The target is a transcription regulator PadR N-terminal domain-containing protein from Cytophagales: MKKLKLGAFEELVLLTTGVLQDNAYGVTIKLELEEQLNKSISLGALYSALQRLEEKGWVNSRIGGITEKQGGRRKQYFDITKEGMSILDEVRAMRNSLFDRLPQAKINLIKP

The starting antibody Fv, with heavy (HC) and light (LC) chains each numbered sequentially: VH: EVTLKESGPALVKPTQTLTLTCTFSGFSLSTNGKKVGWIRQPPGKALEWLANIQYNDQKLYNPSLKNRLTISKDTSKNQVVLTMTNMDPVDTATYYCARIVMGTASVWGQGTMVTVSS VL: DIQMTQSPSSLSASVGDRVTITCLASEDIDFRLAWYQQKPGKAPKLLIYAADDLESGVPSRFSGSGSGTDYTLTISSLQPEDFATYYCQQYNSFPFTFGGGTKVEIK

In silico complex, binder last:
Amino acid sequence: MKKLKLGAFEELVLLTTGVLQDNAYGVTIKLELEEQLNKSISLGALYSALQRLEEKGWVNSRIGGITEKQGGRRKQYFDITKEGMSILDEVRAMRNSLFDRLPQAKINLIKP
Amino acid sequence: EVTLKESGPALVKPTQTLTLTCTFSGFSLSTNGKKVGWIRQPPGKALEWLANIQYNDQKLYNPSLKNRLTISKDTSKNQVVLTMTNMDPVDTATYYCARIVMGTASVWGQGTMVTVSS
Amino acid sequence: DIQMTQSPSSLSASVGDRVTITCLASEDIDFRLAWYQQKPGKAPKLLIYAADDLESGVPSRFSGSGSGTDYTLTISSLQPEDFATYYCQQYNSFPFTFGGGTKVEIK
């Protein structure tokens, strides 16, 4: 049973995690989100969202392999799950259905 | 409600193998994103993380104990099993299993005390 | 491994006191810091995750703060049920590691 408890920020984090594929970790997710939103995102808010997404089963965190760098730490990566992809697709489909029912003339006035 | 309970022997002799079972309810390890871990606490000392297992059978072992630990799951029984070889008196501790979220132990079992002595 | 240093190792306080416990990581842990409460004979209980987020059901007198390597747990008005040992734990890198604990005792 699916519950629409996907907050707006959580949705953006989930989308960004999926877009980054196997290269999604705190810094890369933060930088990609900041580019898309054109504003600063705190790592604390990001990790809080990721933890809630994992609790819901929409992301999985994993510890990456050791790189061949001196003193390097294994990164914590995040992968979108099949359930995470499904919730994104359903939310988008619902939004698109409603958007497509907007009067076209009013849409054109809003877009310059 | 999520609950976990540890079971296994209270006494183990040095060099023997310890087998602990975590039986849990309120979630399934067939569910994406779910993880169970084992943490121990020697009497009067700090907590030490031992191992994790997650829904897709990925496993992590504390490197200081890696050659001694094996973790497995039986999803149909809602069980996780930890095996620790070559027990020594320094391994005397309370052993906990816990549901893990991102690296935190969100729900803990009550713990089981394991004493290692002759 | 990331070493976690808690201070103080113990403290004595009275009901109503403001209590502050600090946790120092050997390297930057990017807010991936949890706090646990443990009463004698009981399992630890998660209080705070992601440095400052309260776990469900945890009283609002508990708060977390910090960044980088330095983190703090604060109990704004100590209650009788808060006398316990508190542990910090990093989850930035595996193995996840705990501080040595801070025992909060009644004065």

Every structure and outcome here is a computed prediction, with no affinity measurement behind it.

What does HC M102L do in CDR-H3?

Prediction: It is expected to hurt badly. The methionine nestles among target Y47, L50, Q51 and F78, while its backbone hydrogen-bonds to target E54. Leucine yields no reliable bound structure, perhaps because its branched side chain cannot follow the path of the slender, flexible methionine. The starting design remains the reference, the best design so far.

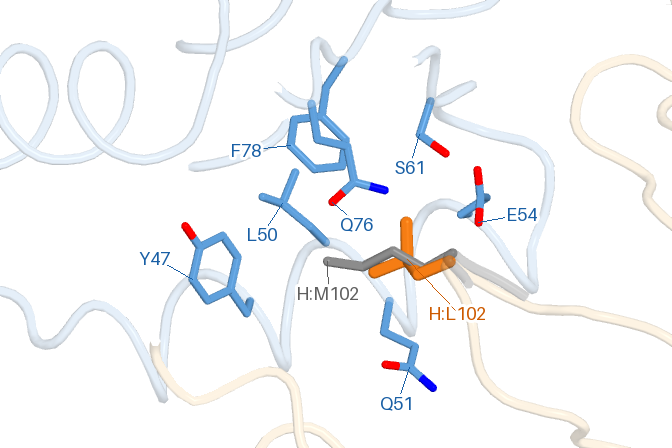
HC M102L near target Y47, L50, Q51 and F78, with the old side chain gray, the new one orange and target residues blue. Dashes in these pictures mark polar contacts in a single prediction; the text counts only contacts that most of the models share.

How does LC D30E fare in CDR-L1?

Prediction: Modelled affinity rises, and this variant becomes the reference. Aspartate only grazes target Y47, whereas glutamate hydrogen-bonds to it and rests against target L43. The extra methylene probably gives the same charge a better reach toward this helix.

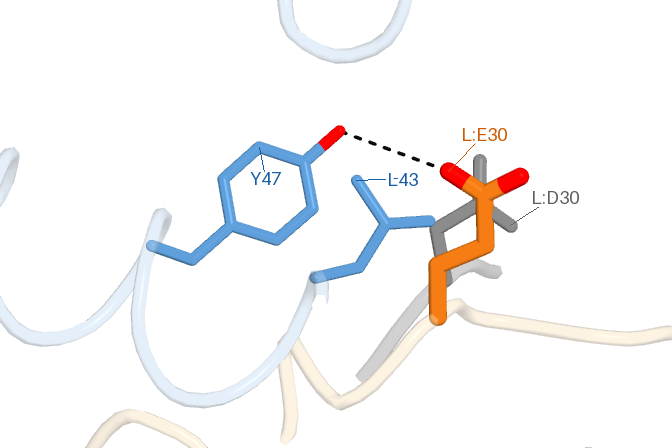
LC D30E beside target L43 and Y47.

What about HC N32H + LC D53N + LC Y91L?

Prediction: The combination is expected to help, and all three substitutions carry forward. HC H32 keeps asparagine's contact with target T81 and hydrogen bond to E83, and also leans on E83. LC N53 still bonds to target S48 but gives up a salt bridge to R52. LC L91 loses tyrosine's bond to target Q51 and only brushes Q76. Elsewhere, HC K34 and K35 gain hydrogen bonds while LC E30 loses its bond to target Y47. No single substitution can take the credit.

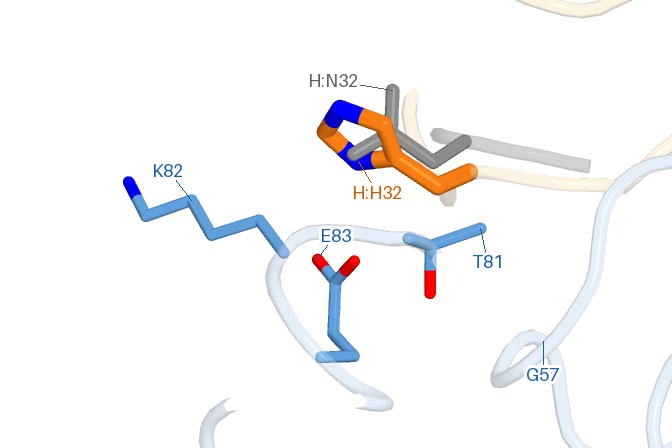
HC N32H beside target T81 and E83.

What follows from HC K35Y + LC E27R?

Prediction: Computed affinity falls sharply, so the reference stays. Tyrosine at HC 35 still hydrogen-bonds to target E54 and S61, but cannot replace lysine's salt bridge to E54. At LC 27, a salt bridge to target R73 gives way to neighboring positive charges. Either change in charge pairing could be responsible.

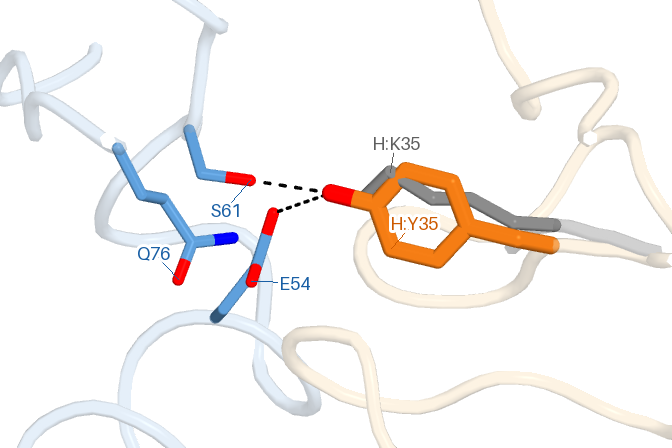
HC K35Y near target E54, S61 and Q76, with the old binder overlaid on the new pose.

How does the interface respond to HC Q54H + HC M102Y + HC T104S?

Prediction: These are expected to hurt greatly, and none is kept. No dependable complex emerges. In the reference, HC Q54 and T104 make only glancing contact, while HC M102 sits against target L50, Q51, E54 and F78. Given the leucine result, a bulky ring at HC 102 is the likeliest cause, though it is not tested alone.

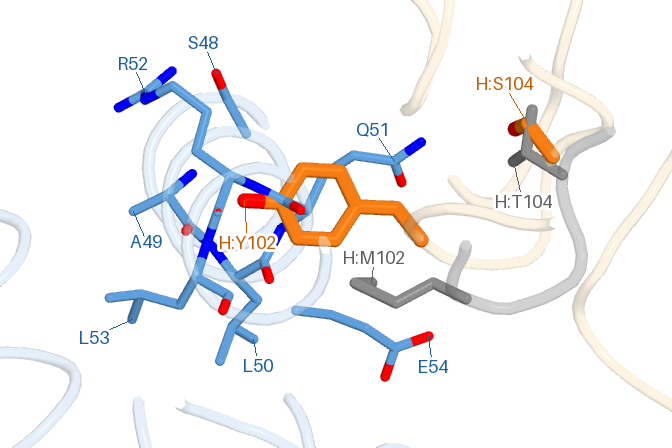
HC M102Y + HC T104S overlaid on the earlier design's pose, near target L50, Q51 and E54.

What happens with HC G33K + HC V101Y + LC F96H?

Prediction: Modelled affinity falls steeply, and the reference holds. HC G33 lies lightly against target E54, V59 and N60, HC V101 fits against the helix at target Q51, E54 and E55, and LC F96 meets target I63. The variant has no trustworthy pose. Crowding by the larger HC side chains is plausible, as is a poorer nonpolar contact from histidine.

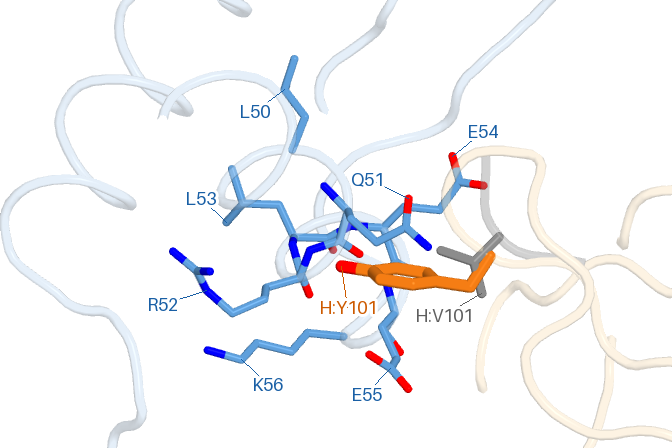
HC V101Y overlaid on the earlier design's pose, beside target Q51, E54 and E55.

What does LC N53D do by itself in CDR-L2?

Prediction: It is expected to hurt severely, so asparagine stays. LC N53 hydrogen-bonds to target S48, and with aspartate the antibody cannot be placed reliably. Yet earlier designs accommodate this aspartate, which can even pair with target R52. The contacts do not explain the result, and the preference may depend on the surrounding sequence.

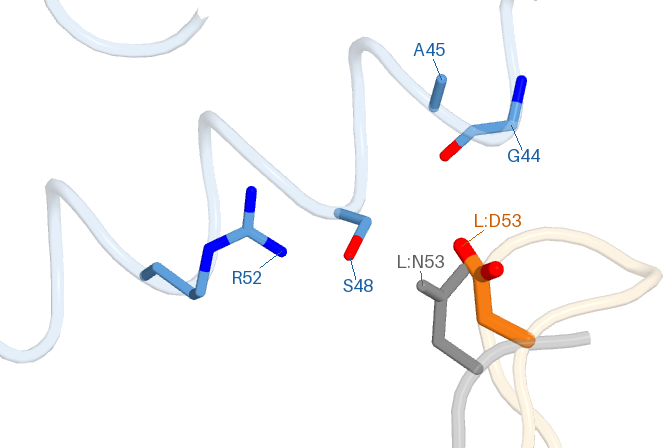
LC N53D near target S48 and R52.

And HC Y55F, in CDR-H2?

Prediction: Computed affinity is about unchanged, and the reference keeps tyrosine. Either ring lies against target N60, which suggests that the hydroxyl adds little.

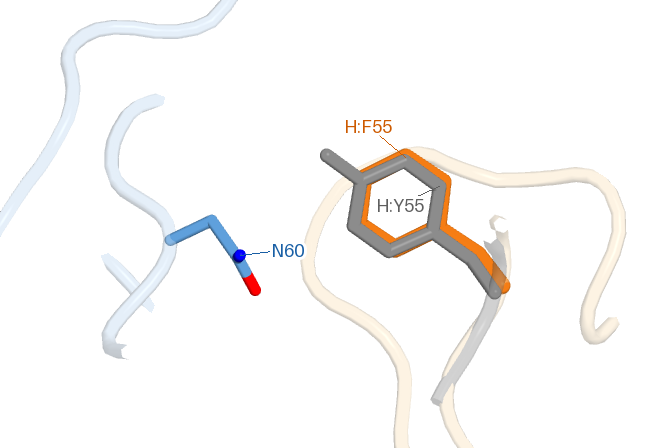
HC Y55F beside target N60.

Where does HC G33L + HC R99A + LC R32L lead?

Prediction: Expected affinity falls, and the variant is set aside. HC L33 reaches target G57 and T81, but HC A99 forfeits the salt bridge to target E55. LC L32 preserves contact with target Y47 while losing the hydrogen bond to Q76. The added nonpolar contact apparently fails to make up for the arginines' polar interactions.

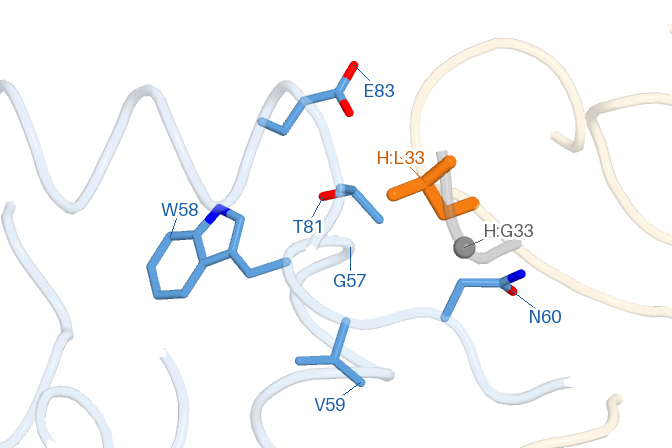
HC G33L near target G57, V59, N60 and T81.

What is the effect of HC G33Y + HC Q54L?

Prediction: The pair is expected to hurt a great deal and is not retained. Both original residues skim the target strand around N60, and their replacements give no convincing complex. Tyrosine may be too large for glycine's place, or leucine may suit the polar target N60 and S61 poorly.

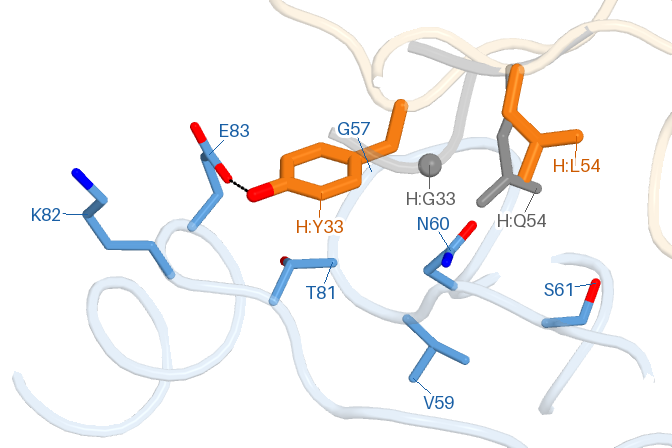
HC G33Y + HC Q54L near target V59, N60 and S61.

How about HC Y55V + LC F94T?

Prediction: Modelled affinity falls far below that of the reference, which stays. HC Y55 covers target N60, while LC F94 touches target I63 and makes a backbone-to-backbone hydrogen bond with R74. With small, branched side chains replacing both rings, the binding pose becomes uncertain. Lost surface contact is a reasonable guess.

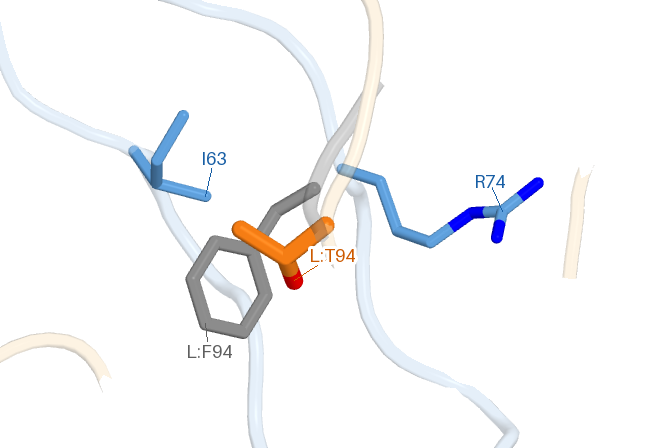
LC F94T beside target I63 and R74.

What comes of HC H32K + LC R32L?

Prediction: Together they are expected to hurt markedly, and neither carries forward. HC K32 forms a salt bridge to target E83 but loses histidine's contact with T81. LC L32 again lacks the bond to target Q76, and HC K35 loses its bond to target N60. Both variants containing LC R32L do worse, which casts suspicion on it without isolating it.

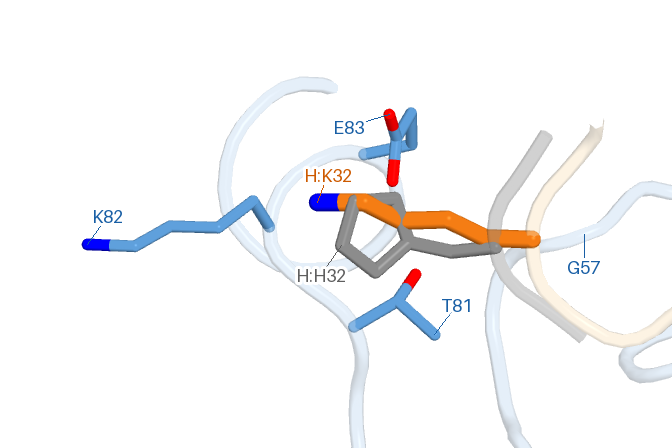
HC H32K beside target T81 and E83.

What does LC E27I change in CDR-L1?

Prediction: Expected affinity holds roughly steady, and glutamate is kept. Isoleucine trades the salt bridge to target R73 for nonpolar contact with the same residue. That charge pair therefore seems replaceable.

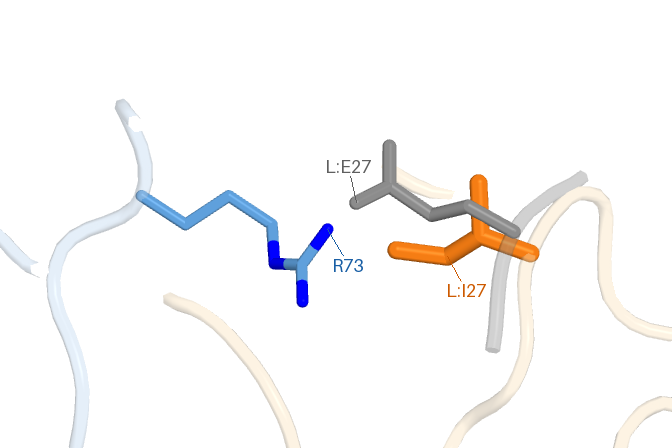
LC E27I beside target R73.

How does HC T104Q + LC E30L compare?

Prediction: Computed affinity falls, leaving the reference in place. HC Q104 turns a faint contact with target Q51 into a hydrogen bond. LC L30 settles against target L43, where glutamate in this reference only grazes V27, L43 and Y47. These apparent gains do not explain the decline.

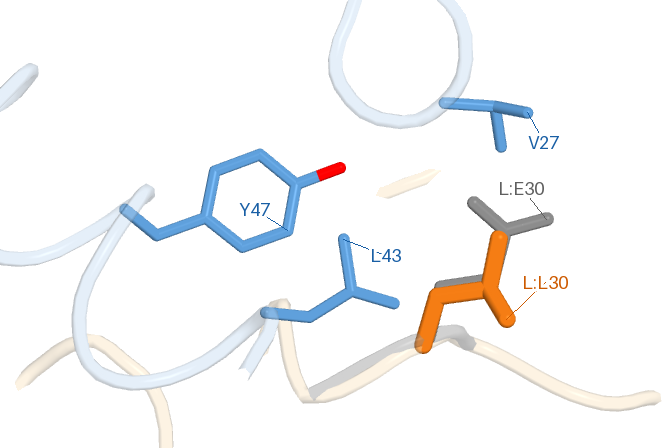
LC E30L near target V27, L43 and Y47.

What results from HC Q54E + LC F94D?

Prediction: The pair is expected to make little difference, so the reference stands. HC 54 remains on the fringe of target N60 and S61. LC D94 exchanges the contact with target I63 and the backbone bond to R74 for a salt bridge to R74, and LC E30 regains its bond to target Y47. The gains and losses may cancel.

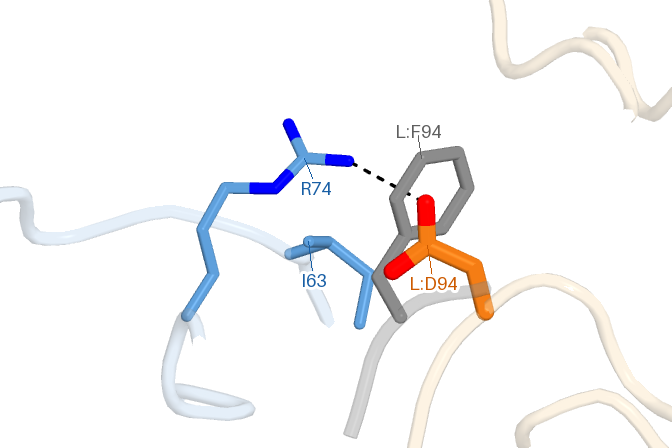
LC F94D beside target I63 and R74.

What happens with HC H32G + LC L91Y?

Prediction: Modelled affinity rises, making this variant the reference. HC G32 gives up histidine's side-chain contacts but bonds to target E83 through its backbone, and HC T31 now rests on E83 too. At LC 91, leucine's faint contact with target Q76 gives way to tyrosine's restored hydrogen bond to Q51. The HC V101 backbone also bonds to target Q51, and HC M102 regains target Y47. Either substitution, or both, could account for the gain.

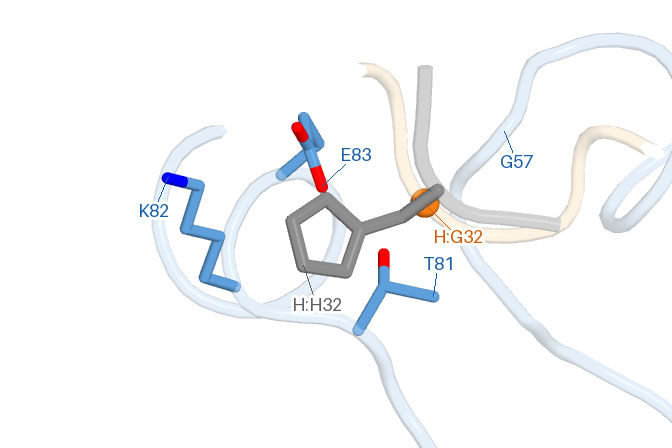
HC H32G beside target T81 and E83.

This last variant is the best overall, with predicted affinity far above the start and a confidently modelled interface. It differs from the start by HC N32G + LC D30E + LC D53N: VH: EVTLKESGPALVKPTQTLTLTCTFSGFSLSTGGKKVGWIRQPPGKALEWLANIQYNDQKLYNPSLKNRLTISKDTSKNQVVLTMTNMDPVDTATYYCARIVMGTASVWGQGTMVTVSS VL: DIQMTQSPSSLSASVGDRVTITCLASEDIEFRLAWYQQKPGKAPKLLIYAADNLESGVPSRFSGSGSGTDYTLTISSLQPEDFATYYCQQYNSFPFTFGGGTKVEIK

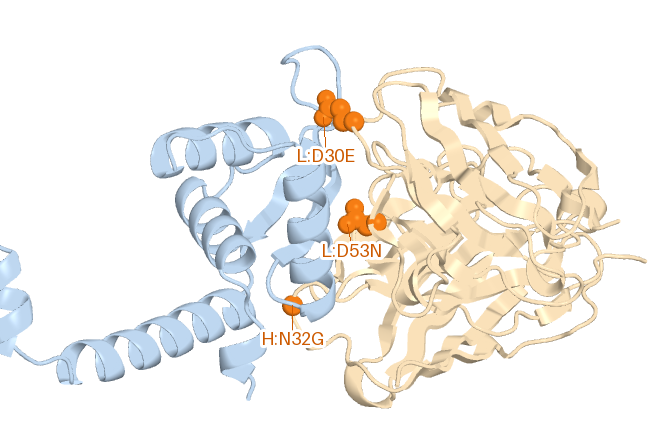
The final complex, with the target pale blue, the binder pale orange and the side chains that differ from the start as orange spheres.

For this target, the predictions favor a CDR-H3 that fits closely along the helix from target Y47 to E55. That means flexible methionine at HC 102, reaching target L50 and F78, with compact valine beside it. Positive HC K35 and R99 pair with target E54 and E55, LC Y91 and HC T104 hydrogen-bond to target Q51, and LC R32 bonds to target Q76. Apart from methionine, the support for these residues comes from contacts and combined substitutions.

Single substitutions favor glutamate over the shorter aspartate at LC 30 and, in the background tested, neutral asparagine over aspartate at LC 53. Glycine serves at HC 32 alongside LC Y91. There is more freedom at HC 55, which accepts phenylalanine, and at LC 27, which accepts isoleucine, while HC Q54E + LC F94D is tolerated as a pair.

The predictions most clearly disfavor leucine at HC 102. More tentatively, they argue against bulky residues at HC 33, 101 and 102, stripping the rings from both HC 55 and LC 94 for small uncharged side chains, placing a positive charge beside target R73, and removing the basic side chains that meet target E54, E55 and Q76.